Mutating a nanobody against a four helix bundle protein

The target is a four helix bundle protein from the Bacteroidota/Chlorobiota group: MNSFEDLEVWKHCRLYRIAIRETLKTFPREEKYLLIDQLARCSRSVTANIAEGHGRFHYADNLKFCRNARGSLNETLDHLICANDENIITTEKLNELRTSYENCFRLLNGYIAYLKTRLDQSKG

The starting nanobody, numbered sequentially like the target, is: EVQLVESGGGLVQAGESLRLSCAASGSVPVPKKVGWYRQPPGKQREGVAAIRSNNSESYAESVKGRFAISKANAKNTVYLQMNSLRPEDTAVYYCKVRIRGAYYWGQGTQVTVSS

Predicted complex (target, then binder):
């Protein structure tokens, strides 16, 4: 792997981030500095943490950033559920994004498991 | 009929504090979401602070660390503590609450911060 751009987890989290950004265009403008800002920030944090971890020499450092990415990924879903509870997005839209979230969560957990294995093998 | 009454606005000097209150009238359940919004002169209304339906607090970056939202469920009252006020905080402030799935806005209270 030469770039974080080659990571399947990063590619899918990027698509999820883009889908969130498109959905945010439909939010009430009064949410610009509240829920819109929060969702934009945490969705960018997912891909940013994956990319930063990939740039680290030690598996333990990479793993730490990927766990941070997983936390941010869960935050995106919680904010989306909150948006649905408040009638900002439909249940249909929430379910579309939840499907993308679930794919990202599965890929991220797989990548974390891989890093744990490599860390154990390195006897670090 | 649910009515919201804001109070606590006024004219203050930069650096001073104000506490806004928003009281819901009638026998109504505790609001599921509460928030404060403001309309600066010549601008669209913008969100300032909210307690979301998951009980988390959110703040616009421009007020984070200076403003604090709270609610007193026993009184059906929402508060906004505004510290270290700046001229840029000048606006009509509105509370917005969600009760039984419907949203209600207050009439607004003017806050003017002079330099």
């Amino acid at each position: 792997m030469n770039s974080f751009e080659d990571l399947e987890v990063w590619k899918h989290c990027r698509l999820y981030r883009i889908a969130i950004r498109e959905t945010l265009k439909t939010f009430p403008r009064e949410e610009k500095y509240l829920l819109i800002d929060q969702l934009a920030r945490c969705s960018r944090s997912v891909t940013a943490n994956i990319a930063e971890g990939h740039g680290r020499f030690h598996y333990a450092d990479n793993l730490k950033f990927c766990r941070n990415a997983r936390g941010s990924l869960n935050e995106t879903l919680d904010h989306l559920i909150c948006a649905n509870d408040e009638n900002i997005i439909t249940t249909e839209k929430l379910n579309e994004l939840r499907t993308s979230y679930e794919n990202c969560f599965r890929l991220l957990n797989g990548y974390i498991a891989y890093l744990k294995t490599r860390l154990d093998q390195s006897k670090g | 009929e649910v009515q919201l009454v804001e109070s606590g606005g006024g004219l203050v000097q930069a650096g001073e504090s104000l506490r806004l209150s928003c009281a819901a009238s009638g026998s109504v359940p505790v609001p599921k979401k509460v928030g404060w919004y403001r309309q600066p002169p010549g601008k669209q209304r913008e969100g300032v602070a909210a307690i979301r339906s998951n009980n988390s607090e959110s703040y616009a970056e421009s007020v984070k660390g200076r403003f604090a939202i709270s609610k007193a469920n026993a009184k059906n009252t929402v508060y906004l503590q505004m510290n270290s006020l700046r001229p840029e905080d000048t606006a009509v402030y509105y509370c917005k609450v969600r009760i039984r799935g419907a949203y209600y806005w207050g009439q607004g209270t003017q806050v003017t911060v002079s330099s």

All structures and binding effects described here are computed predictions, and none has been measured.

What happens when the nanobody takes R52Y and Y103T? It ranks far worse, with no reliable pose, so the starting design remains the incumbent. R52, in CDR2, formed salt bridges with target E31 and E86 and lay against L35 and C82, while Y103, in CDR3, hydrogen-bonded to the E86 backbone. Tyrosine lacks arginine's charge and threonine lacks tyrosine's reach, so either mutation could be responsible.

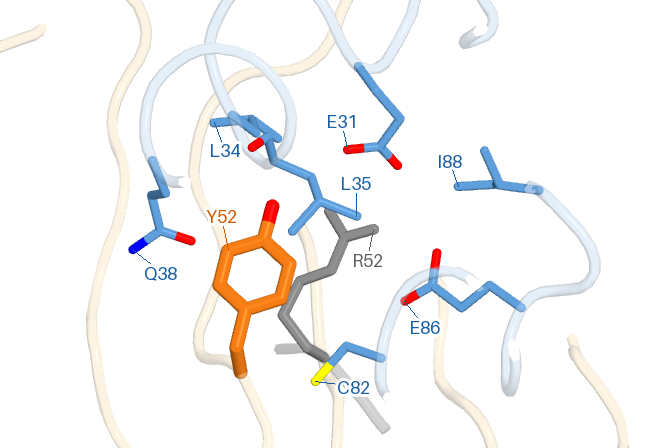
R52Y near target E31, L35, C82 and E86, with the old side chain gray, the new one orange and target residues blue. Each close-up shows one of several predicted models, with close polar atoms joined by dashes; the description keeps to bonds found in a majority of the models.

How do S56K and S58I fare in CDR2? The predicted effect is positive, and this variant becomes the incumbent. S58 only grazed target L34 and Q38, whereas I58 packs against both and against L35. Position 56 has no stable contact before or after, which suggests that covering the leucines with a nonpolar side chain drives the gain, even though nanobody R52 loses its salt bridge to E31.

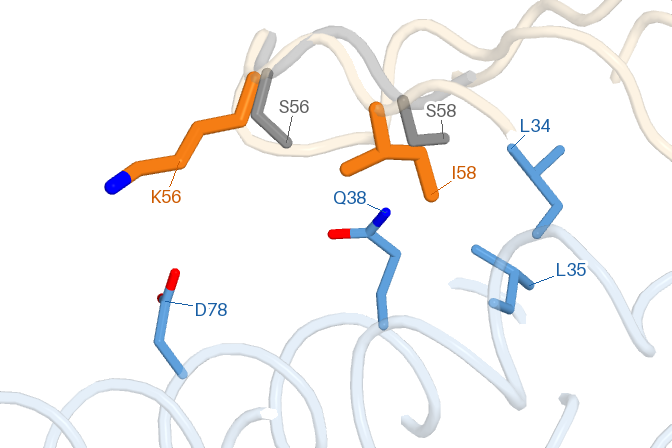
S58I and S56K with target L34, L35, Q38 and D78.

What about I58F with K96R in CDR3? This pair ranks far worse and yields no dependable pose. The incumbent's I58 fitted against target L34, L35 and Q38, and its K96 paired with E30. An aromatic ring may be too bulky for that patch, or arginine may place its charge poorly; the trial cannot separate the two.

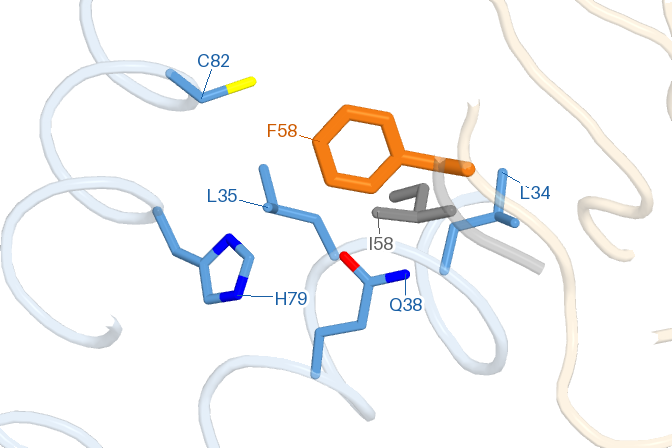
I58F beside target L34, L35 and Q38.

What do R98G and Y103F do to CDR3? Their predicted effect is negative. Glycine gives up R98's hydrogen bond to the target D85 backbone and its packing on E86. F103 rests against E86 but has no hydroxyl to bond with its backbone. Nanobody K33 and S53 gain bonds to D85 and R52 regains E31, but K33 leaves E86 and S53 loses its backbone bond there. A weakened hold on E86 is the likely cost.

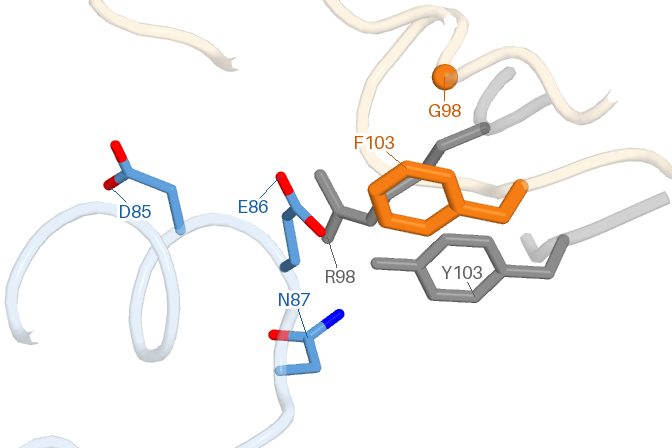
R98G and Y103F with target D85, E86 and N87.

How does CDR2 respond to N54P and Y59W? The variant ranks far worse, and its placement on the target is uncertain. N54 hydrogen-bonded to target D78, and the backbone of Y59 to Q38. Proline cannot donate a hydrogen bond and restricts the loop's shape, while tryptophan adds bulk, so both are plausible causes.

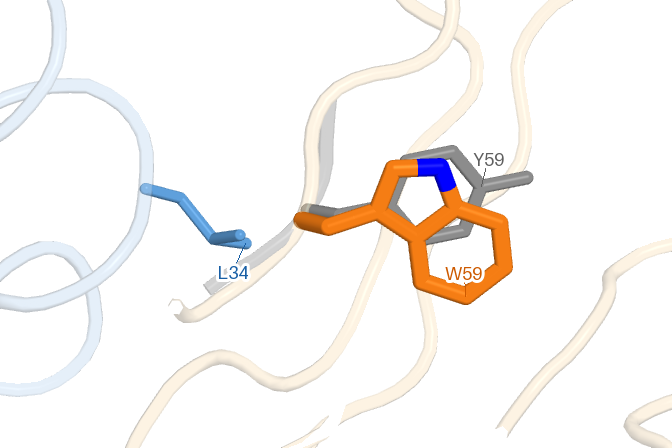
Y59W near target L34.

Where do K33R in CDR1 and I58L leave the design? It ranks worse than the incumbent. R33 lies against target D85 and E86 but lacks the salt bridge K33 made to E86. Nanobody S53 also loses a hydrogen bond to E86, and R98 its packing there. Since L58 touches the same residues as I58, the trouble appears to lie around E86.

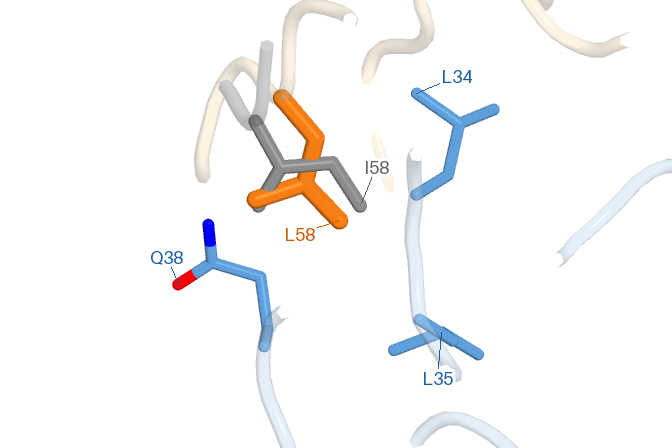
I58L with target L34, L35 and Q38.

What comes of S53I and K96Y? The predicted effect is strongly negative, with no trustworthy pose. The small S53 sat against target E86, hydrogen-bonding through both side chain and backbone, and K96 formed a salt bridge with E30. Removing a hydroxyl and a positive charge probably leaves these glutamates short of partners.

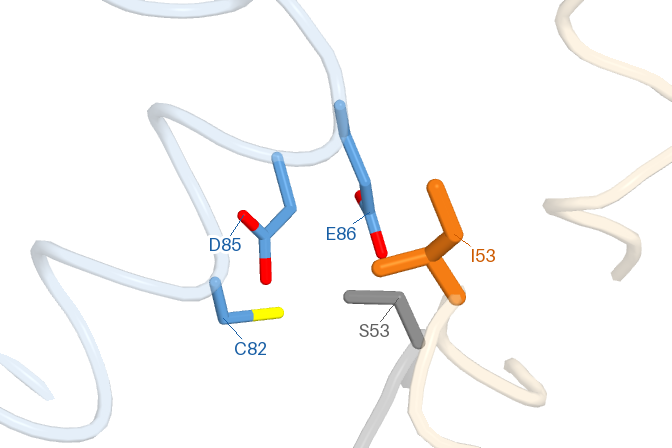
S53I near target C82, D85 and E86.

How does the design fare with R52L and R98Y? It ranks better and takes over as the incumbent. L52 surrenders arginine's salt bridge to target E86 and only brushes L35, H79, C82 and E86. Y98 trades a bond to the D85 backbone for packing against E86 and N87. The ring may cover this surface better, and leucine may suit the nonpolar L35 and C82, but neither mutation is tested alone.

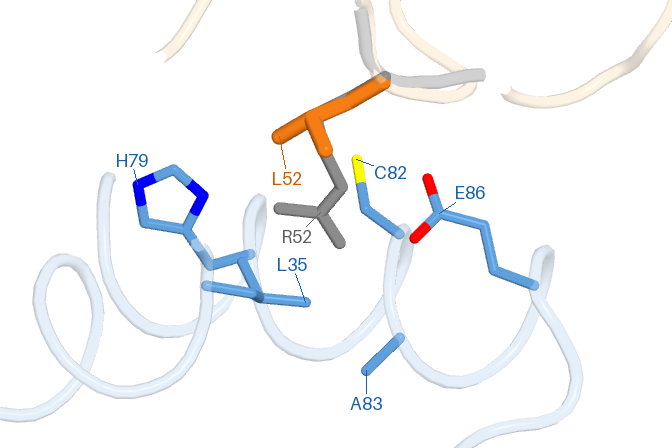
R52L among target L35, H79, C82 and E86.

What is the effect of I58L with Y98F? The ranking is essentially unchanged, so the incumbent stays. L58 keeps the packing on target L34 and Q38 and adds L35, while F98 meets E86 and N87 just as Y98 did. This suggests that either aliphatic side chain serves at 58, and that the ring matters more than the hydroxyl at 98.

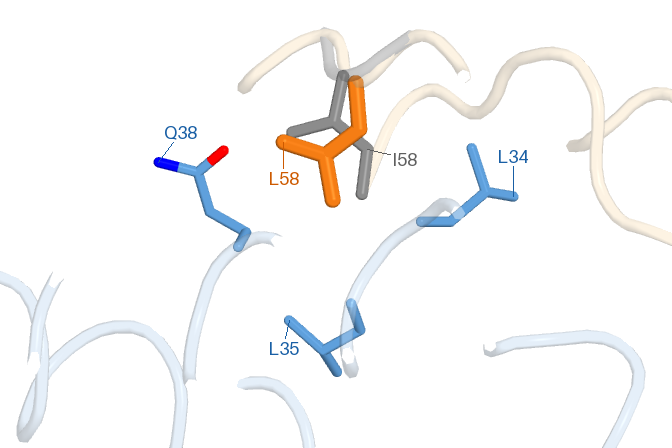
I58L against target L34, L35 and Q38.

What follows from L52Q and N54M? The pair ranks far worse and has no well-defined pose. L52 made only light contacts, while N54 hydrogen-bonded to target D78 and packed against C82. Methionine cannot replace that bond, and glutamine brings a polar group toward L35 and C82. Both variants that replace N54 have now fared badly, though each carries a second mutation.

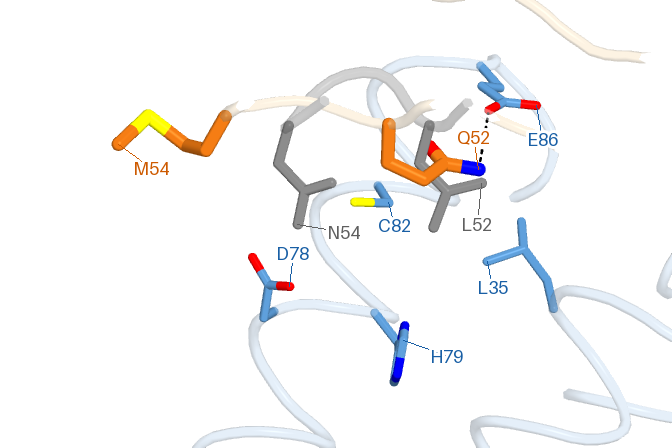
L52Q and N54M with target L35, D78, H79, C82 and E86.

How about K33A with S53F? The predicted effect is sharply negative, and no reliable pose emerges. In the incumbent, K33 bridges target E31 and E86, and S53 hydrogen-bonds to D85 and E86. Alanine removes the charge and phenylalanine replaces a small hydroxyl with a large ring, probably a poor match for this acidic cluster.

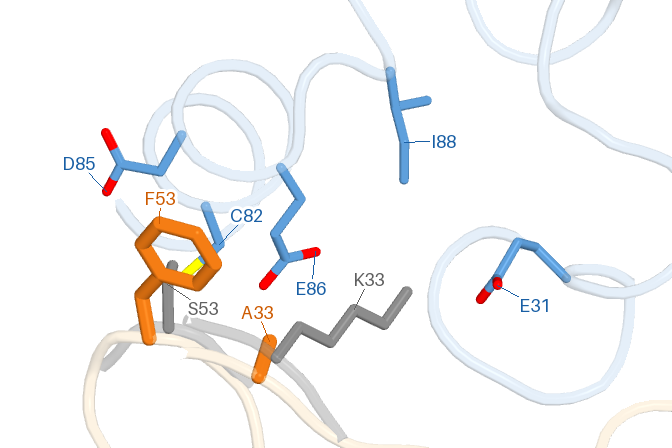
S53F and K33A, laid onto the earlier design's pose, with target E31, D85 and E86.

What do V28I and K33R bring to CDR1? The variant ranks better and is the new incumbent. R33 keeps lysine's salt bridges to target E31 and E86, and position 28 has no lasting contact as either residue, so the contacts do not explain the gain. K33R lost the E86 bridge when tried alongside I58L in an earlier design, so its effect may depend on its neighbors.

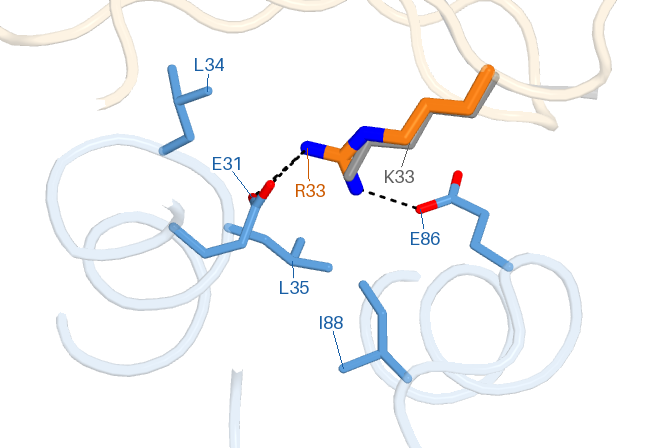
K33R with target E31, L35 and E86.

How do P29S and Y103T compare with the incumbent? They rank worse. Position 29 stays clear of the target, but T103 loses tyrosine's hydrogen bond to the target E86 backbone, and nanobody S53 loses its bonds and packing with E86 too. The long tyrosine may help seat the whole site, although removing proline could also alter CDR1.

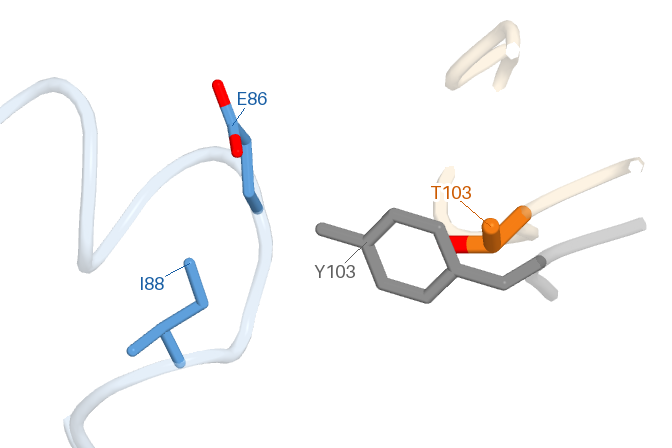
Y103T near target E86 and I88.

What results from K32Y and Y59W? The predicted effect is negative. Y32 packs against target D85, which K32 only skimmed, and W59 remains as lightly engaged with target Y33, L34 and Q38 as Y59 was. Nanobody K96 loses a salt bridge to E31. The added packing may not repay the loss of a positive charge near an acidic surface.

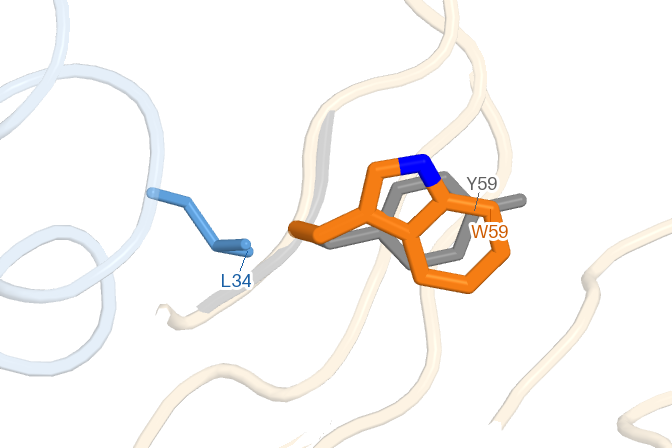
Y59W beside target L34.

What happens with P29F in CDR1 and E57A in CDR2? The design ranks better and replaces the incumbent. Neither position holds a target contact before or after. Elsewhere, nanobody S53 gains a hydrogen bond and packing with target D85, while K56 leaves H79 and K96 loses its bridge to E31. The benefit is presumably indirect, perhaps from loop shape or one fewer negative charge facing an acidic site.

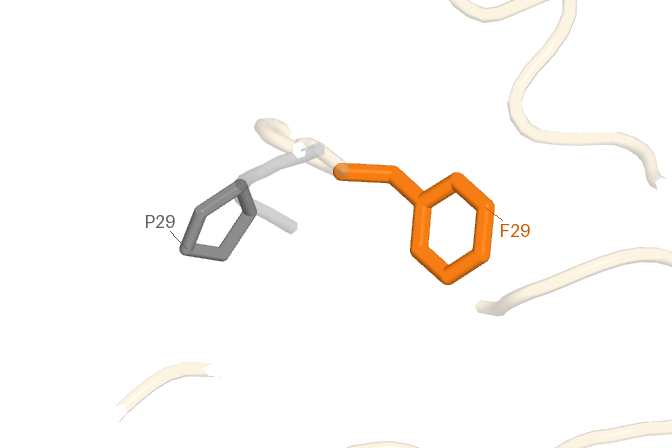
P29F, with no target residue close enough to be drawn.

How do R33S and Y98R fare? They rank far worse, and the incumbent stands. S33 offers a hydrogen bond to target E86 in place of salt bridges to E31 and E86. R98 bonds to the D85 backbone but gives up the ring's packing on E86 and N87, and nanobody S53 loses its hold on E86. Once more, the decline seems to follow the loss of contacts around that glutamate.

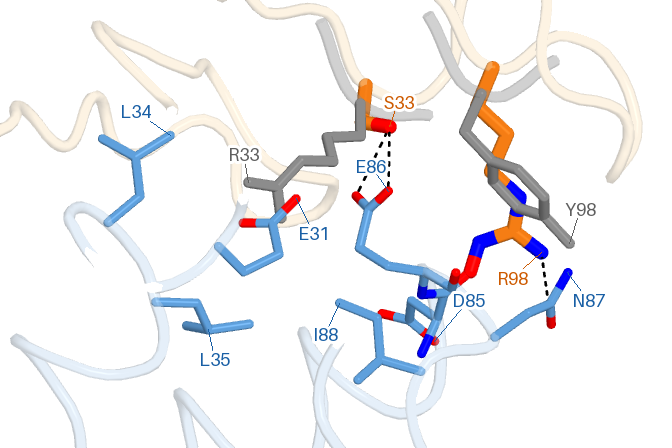
Y98R and R33S with target E31, D85, E86 and N87.

Which design is best overall? It carries V28I, P29F, K33R, R52L, S56K, E57A, S58I and R98Y, ranks far better than the start, and has a confidently predicted interface: EVQLVESGGGLVQAGESLRLSCAASGSIFVPKRVGWYRQPPGKQREGVAAILSNNKAIYAESVKGRFAISKANAKNTVYLQMNSLRPEDTAVYYCKVYIRGAYYWGQGTQVTVSS

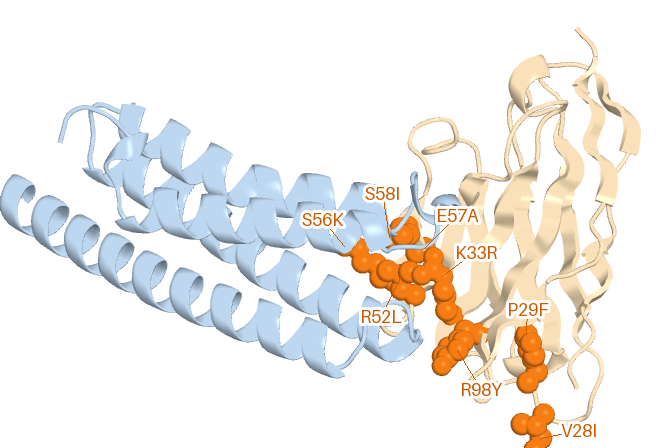
The whole final complex, with the target pale blue, the nanobody pale orange and side chains that differ from the start as orange spheres.

What does this target want from a binder? The predictions favor surrounding target E86 with complementary partners: a long positive side chain at nanobody position 33 that also reaches E31, a small hydrogen-bonding serine at 53, an aromatic ring at 98, and tyrosine at 103 for the backbone bond. They also favor keeping N54 for target D78 and K96 for E30, with leucine at 52 and isoleucine or leucine at 58, beside the target's L34 and L35. The unmutated framework adds support: nanobody Y37, G47 and W105 meet target E30, E46 lies against Y33, and E61 pairs with R41 despite the nearby negative charge of D37.

Because mutations came in pairs, the warnings are inferences. The predictions argue against bulky nonpolar residues at 53, losing the amide at 54, removing the charge at 33, shortening 103, and placing an aromatic ring at 58. Above all, they disfavor changes that loosen the contacts around target E86.